The target is a DUF2283 domain-containing protein from Methanobrevibacter.

Target sequence: MQAFKLNYIYDYEYDLVDLTIKNDFKYLKSIEICKGIILDFDENYCPVAIEMISASKILGIDKKFLVSPDINMSISVNDDLIKLEINFTFVDNKLEQDVSIKQNIANNYGIPSIETLLSTA

Starting nanobody, numbered sequentially along the chain: QLQLVESGGGLVQAGGSMRLSCAASGTKNIYLFGWHRQAPGKQRELVARILRVTPVYDDSVKGRFTISRDNTKNTVYLQMNSLKVEDTAVYYCAAILLSDAPNLNDFNYWGQGTQVTVSS

Co-folded model of the target and the binder:
């Protein structure tokens, strides 16, 4: 189990979310998990970044809630599957709310088994 | 020490094409690349920027310019098609490394610039 801290950037005008580990890494490749969600791996096959296109639409929330959310993410790879779970936590009307994305894709990319937890906090 | 080196500029006729390249020295991953330009007597303006995959363009260049990056080479490109005399400027490569509170318009590293001249 690996754990990393994330840097979060939201491009409000273009509705783009970028989540990248704070550590230095040497990029290897990108995989599109589903439409608008791209996962990057480093040379050790560690997950290092996520890019979300049209993020408010994918999440079904107003863009204002993407300005400063808390994010927790887990990525699980085995021989058969790549599993991604991303949870966004935000405050709406003084109440804490969250929204999650869960995606599974076939591991046709030759990525070795790994479990990774990533968070903004 | 991160250094950005532009190449590919020069003279081109209106309607022509040109490709700019910018290589970042070192092993650090560039979070955001940008191309800016400065015409004589004008302020430097953003032309295009790219996160790892998704580009953003100024309206004046949409459909004519394409920004792309090769993350294995830490290199960013600007393909400029259908060039106009108004595109004449010094073009600067710029980059952001990771920071605690990055602003997508606050580039920390700049190249020396490469001249692009579009003649009619």
């Amino acid at each position: 189990m690996q754990a990393f801290k994330l840097n979060y950037i939201y491009d409000y005008e273009y509705d783009l979310v970028d989540l990248t580990i704070k550590n230095d890494f040497k990029y290897l490749k990108s995989i599109e998990i589903c439409k608008g969600i791209i996962l990057d791996f480093d040379e050790n096959y560690c997950p290092v970044a996520i890019e979300m296109i049209s993020a408010s639409k994918i999440l079904g929330i107003d863009k204002k809630f993407l300005v400063s959310p808390d994010i927790n993410m887990s990525i699980s790879v085995n021989d058969d599957l790549i599993k991604l779970e991303i949870n966004f936590t935000f405050v709406d009307n003084k109440l804490e709310q969250d929204v999650s994305i869960k995606q599974n894709i076939a591991n046709n990319y030759g990525i070795p088994s790994i479990e990774t937890l990533l968070s903004t906090a | 020490q991160l250094q950005l080196v532009e190449s590919g500029g020069g003279l081109v006729q209106a309607g022509g094409s040109m490709r700019l390249s910018c290589a970042a020295s070192g092993t650090k991953n560039i979070y955001l690349f940008g191309w800016h330009r400065q015409a004589p007597g004008k302020q430097r303006e953003l032309v295009a920027r790219i996160l790892r995959v998704t580009p953003v363009y100024d309206d004046s260049v949409k459909g004519r310019f394409t920004i792309s990056r090769d993350n294995t080479k830490n290199t960013v490109y600007l393909q400029m098609n259908s060039l106009k005399v108004e595109d004449t400027a010094v073009y600067y490569c710029a980059a952001i490394l990771l920071s605690d509170a990055p602003n997508l318009n606050d580039f920390n590293y700049w190249g020396q610039g490469t001249q692009v001249t579009v003649s009619s």

None of these binders has been made or assayed, so all structures and binding effects are predictions.

The first variant, p.Thr54Ser in the binder's CDR2, ranks level with the start. Serine keeps the backbone and side-chain hydrogen bonds to target Glu51 and still rests against target Leu16. Without threonine's methyl group it loses target Ile53, apparently at little cost. Threonine stays.

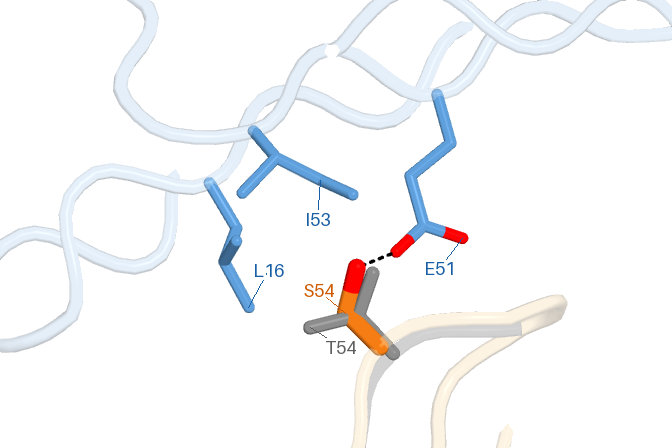
p.Thr54Ser, with the old side chain in gray, the new one in orange and target Leu16, Glu51 and Ile53 in blue. Throughout, dashed lines are the polar contacts of just the one model drawn; the text counts only contacts that most of the models share.

At the same position, p.Thr54Lys ranks lower. The complex cannot be modelled reliably, so there are no new contacts to compare. A long, charged chain may fit poorly where threonine and serine offer target Glu51 a compact hydroxyl.

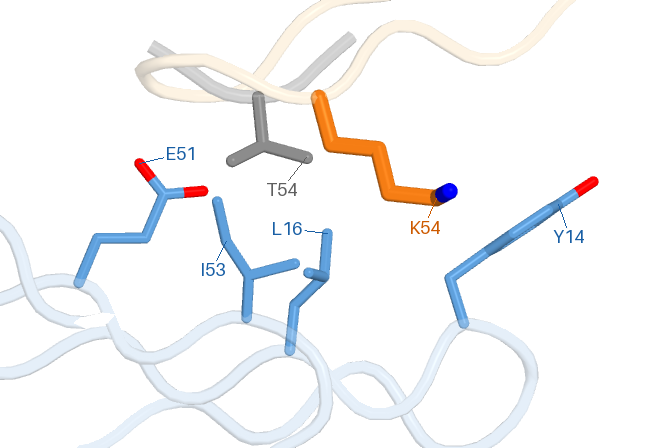
p.Thr54Lys with target Tyr14, Leu16, Glu51 and Ile53.

In CDR1, p.Asn29Trp leaves predicted affinity about the same. Asparagine lies against target Phe25 and hydrogen-bonds to its backbone. Tryptophan gives up that bond but spans both Phe25 and Tyr27 of the target loop, which looks like an even trade. The edit is not kept.

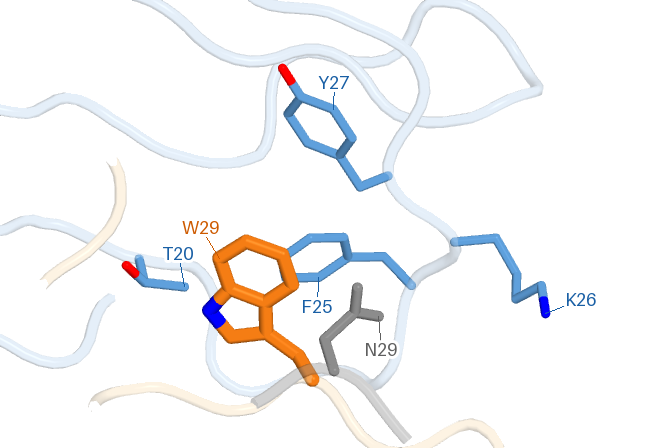
p.Asn29Trp with target Phe25, Lys26 and Tyr27.

Another edit there, p.Asn29His, comes out behind in the prediction. No dependable pose shows what becomes of asparagine's hold on target Phe25. Bulk alone is an unlikely cause, since the larger tryptophan is tolerated.

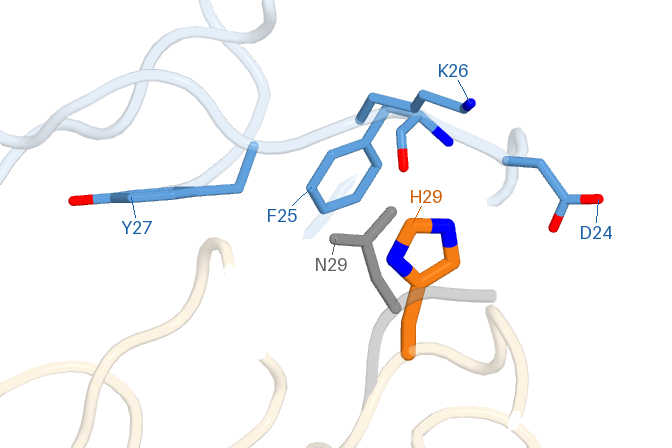
p.Asn29His beside target Asp24, Phe25, Lys26 and Tyr27.

The CDR3 edit p.Leu98Lys is expected to make little difference. Leucine's contact with target Thr20 gives way to contact with target Lys22 and hydrogen bonds to the target backbone at Lys22 and Asn23. Binder Tyr31 meanwhile leaves target Asp18 and bonds to target Asn7. Gains and losses seem to cancel, and leucine stays.

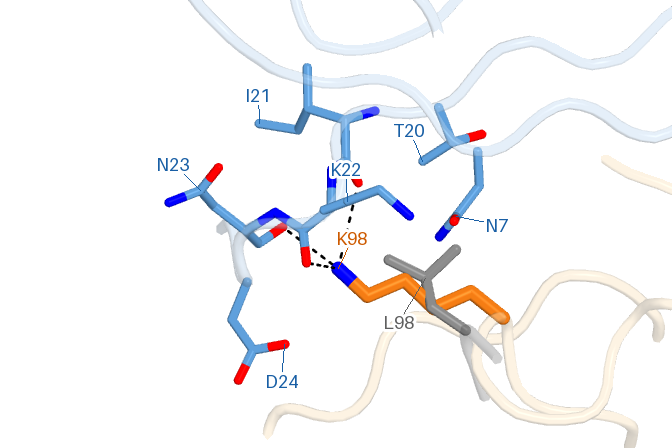
p.Leu98Lys with target Asn7, Thr20, Lys22 and Asn23.

With p.Leu104Met, also in CDR3, predicted affinity is much higher. Leucine sits against target Ile9 and Asp11, whereas methionine meets target Ile9 and Leu16. Its flexible, unbranched chain plausibly fits this hydrophobic strand surface better. Binder Arg52 also gains a salt bridge to target Glu51 and contact with target Tyr27, while binder Asn29 and Thr72 lose target Phe25 and Tyr27, respectively. This variant becomes the best design so far.

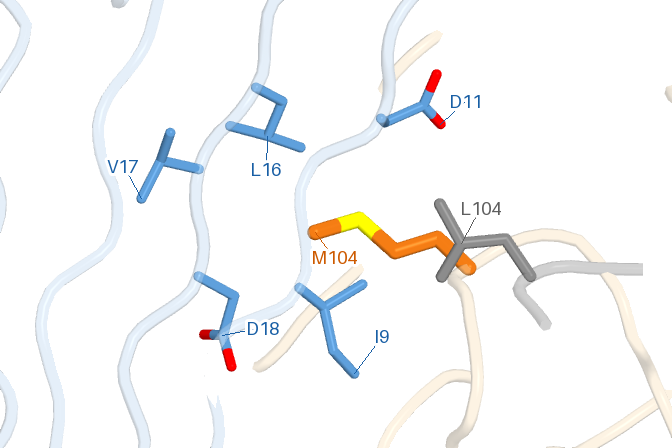
p.Leu104Met with target Ile9, Asp11 and Leu16.

On that background, p.Val53Arg in CDR2 ranks far lower. Arginine preserves valine's contact with target Ile38 and its backbone hydrogen bond to target Glu51, adding a hydrogen bond to target Ser30 and salt bridges to target Asp40 and Glu51. However, binder Arg52 loses its own bridge to that aspartate. The adjacent positive charges may compete, so the added contacts need not be a net gain.

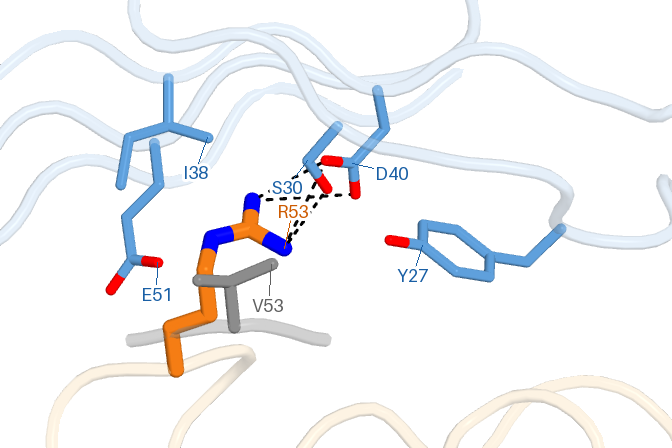
p.Val53Arg among target Ser30, Ile38, Asp40 and Glu51.

The CDR1 edit p.Lys28Trp is expected to help. The original lysine lies near target Lys26, and tryptophan makes no persistent target contact. Relief of charge repulsion is therefore a likelier reason than anything specific to the ring. Binder Arg52 also settles against target Glu51. The edit joins Met104 in the best design so far.

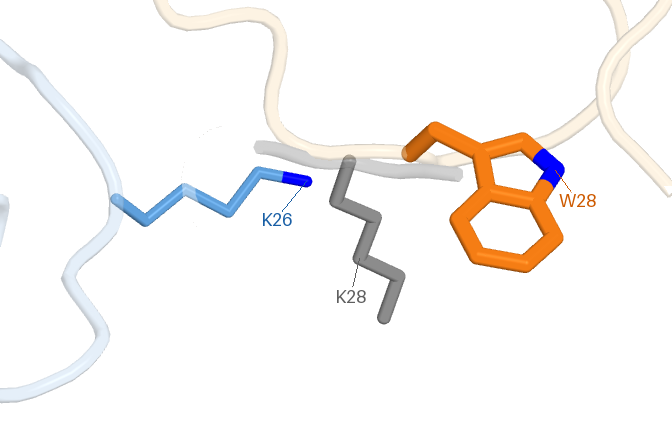
p.Lys28Trp and target Lys26.

Further along CDR1, p.Tyr31Arg ranks lower. Tyrosine lies against target Ile9 and Asp18 and hydrogen-bonds to the latter. Arginine keeps the isoleucine contact and forms a salt bridge with the aspartate, but binder Arg52 loses its bridge to target Glu51. Another cation may disturb an acidic patch that Arg52 already serves.

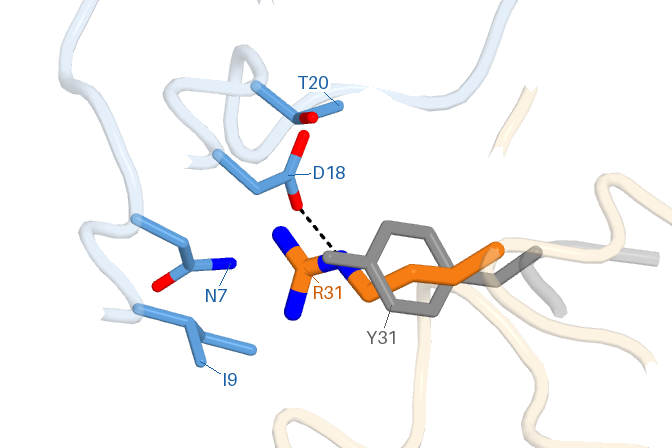
p.Tyr31Arg with target Asn7, Ile9, Asp18 and Thr20.

Predicted affinity is much lower with p.Tyr31Met. Methionine still touches target Ile9 but no longer engages target Asp18, and binder Arg52 again loses its bridge to target Glu51. Both replacements suggest that tyrosine suits this mixed surface by combining a rigid ring with a hydrogen-bonding hydroxyl.

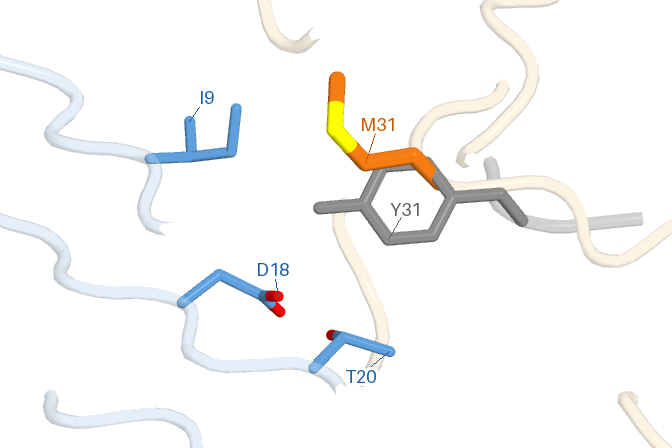
p.Tyr31Met with target Ile9, Asp18 and Thr20.

In CDR3, p.Leu98His comes out far behind in the prediction. In the best design so far, leucine leans on target Asp24 and Phe25. Histidine instead hydrogen-bonds to target Asn7, Asp18 and Thr20, and the binder shifts on the target. Binder Tyr31 loses its hydrogen bond to target Asp18, so the new polar contacts may displace a more favorable arrangement.

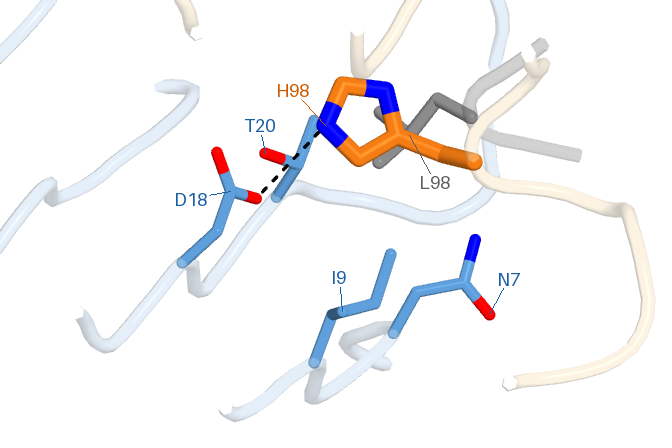
p.Leu98His with target Asn7, Ile9, Asp18 and Thr20, the old binder overlaid on the new pose.

Back in CDR2, p.Val53Lys is expected to hurt greatly. Lysine retains valine's contacts with target Ile38 and Glu51 and adds a hydrogen bond to target Ser30. Elsewhere, binder Asn29 and Tyr31 lose their bonds to target Asp24 and Asp18, respectively. As with arginine, a long cation beside binder Arg52 seems to unsettle the wider interface.

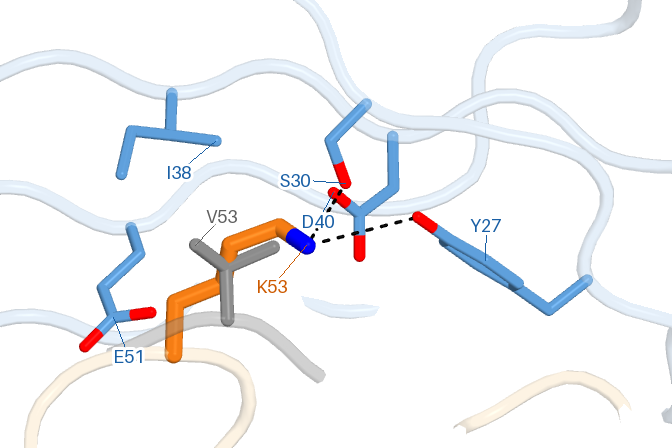
p.Val53Lys among target Ser30, Ile38, Asp40 and Glu51.

The variant p.Val53Pro ranks about equal to the best design so far. Proline keeps contact with target Ile38 but has no amide hydrogen, and the backbone bonds from binder positions 53 and 54 to target Glu51 disappear. A compact nonpolar side chain thus appears to matter more here than those bonds. Valine is retained.

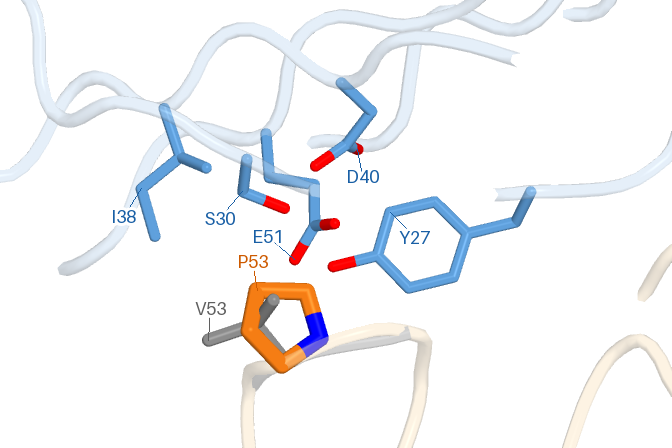
p.Val53Pro with target Ser30, Ile38 and Glu51.

Together, p.Asn29Thr in CDR1 and p.Pro102Thr in CDR3 come out ahead in the prediction. Binder Thr29 keeps asparagine's hydrogen bonds to target Asp24 and the target Phe25 backbone, and now nestles against both residues. Binder position 102 only grazes the target, at Asn7 and Ile9 before and Ile9 after. Closer packing by Thr29 may contribute, but neither edit is tried alone, so neither can take the credit. Both are carried forward.

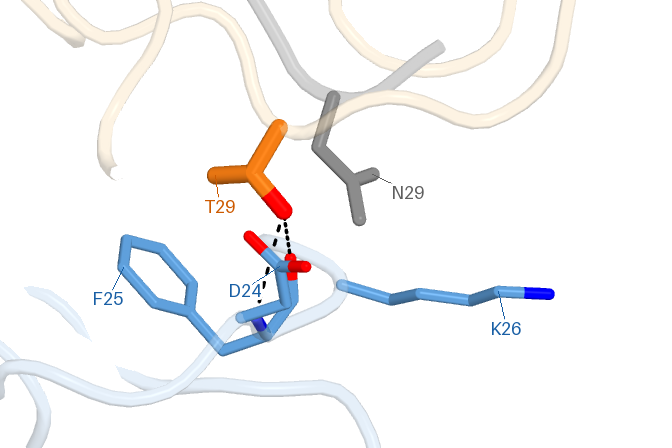
p.Asn29Thr beside target Asp24, Phe25 and Lys26.

Pairing p.Arg49Ile with p.Arg52Asn in CDR2 gives a variant that ranks far lower. Binder Arg49 normally forms a salt bridge to target Asp11, and binder Arg52 bridges target Asp18, Asp40 and Glu51. The neutral replacements yield no trustworthy pose. Lost charge pairing is the likely cause, though each edit's share is unknown.

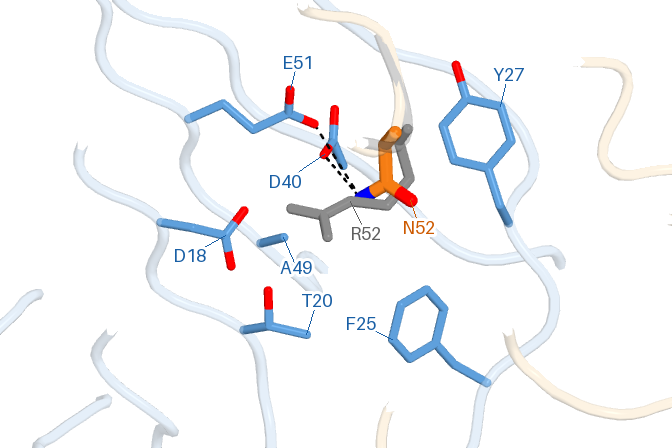
p.Arg52Asn with target Asp18, Thr20, Tyr27, Asp40 and Glu51.

The best design overall carries p.Lys28Trp, p.Asn29Thr, p.Pro102Thr and p.Leu104Met. It ranks far higher than the start, and its interface is modelled with confidence.

Final sequence: QLQLVESGGGLVQAGGSMRLSCAASGTWTIYLFGWHRQAPGKQRELVARILRVTPVYDDSVKGRFTISRDNTKNTVYLQMNSLKVEDTAVYYCAAILLSDATNMNDFNYWGQGTQVTVSS

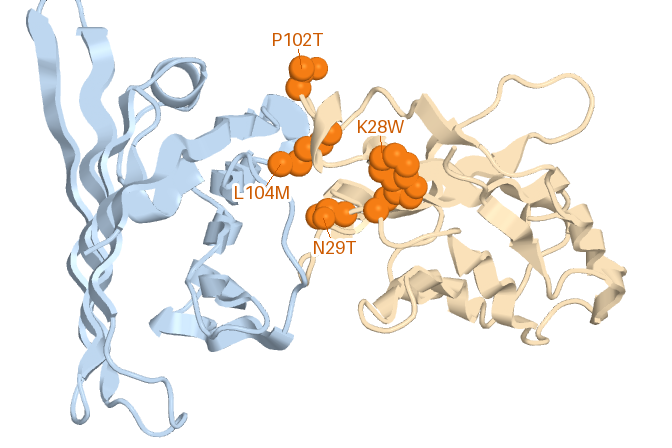
The final complex, with the target in pale blue, the binder in pale orange and side chains that differ from the start as orange spheres.

Against this target, the predictions favor a binder that pairs with the acidic strand residues while covering the hydrophobic ones beside them. Binder Arg49 and Arg52 supply the positive charge for target Asp11, Asp18, Asp40 and Glu51. Binder Tyr31 offers a ring and hydroxyl to target Ile9 and Asp18, and flexible Met104 covers target Ile9 and Leu16. Binder position 53 is best kept compact and nonpolar against target Ile38, and position 54 small and hydroxyl-bearing by target Glu51. An uncharged binder residue 28 is favored near target Lys26, as is Thr29 against the target loop, at least in company with Thr102.

The predictions disfavor removing both arginines, but also adding positive charge at binder positions 31, 53 or 54, despite the nearby acids. Methionine at 31 and histidine at 29 or 98 are likewise expected to hurt. A new hydrogen bond or salt bridge should be weighed against the contacts it displaces.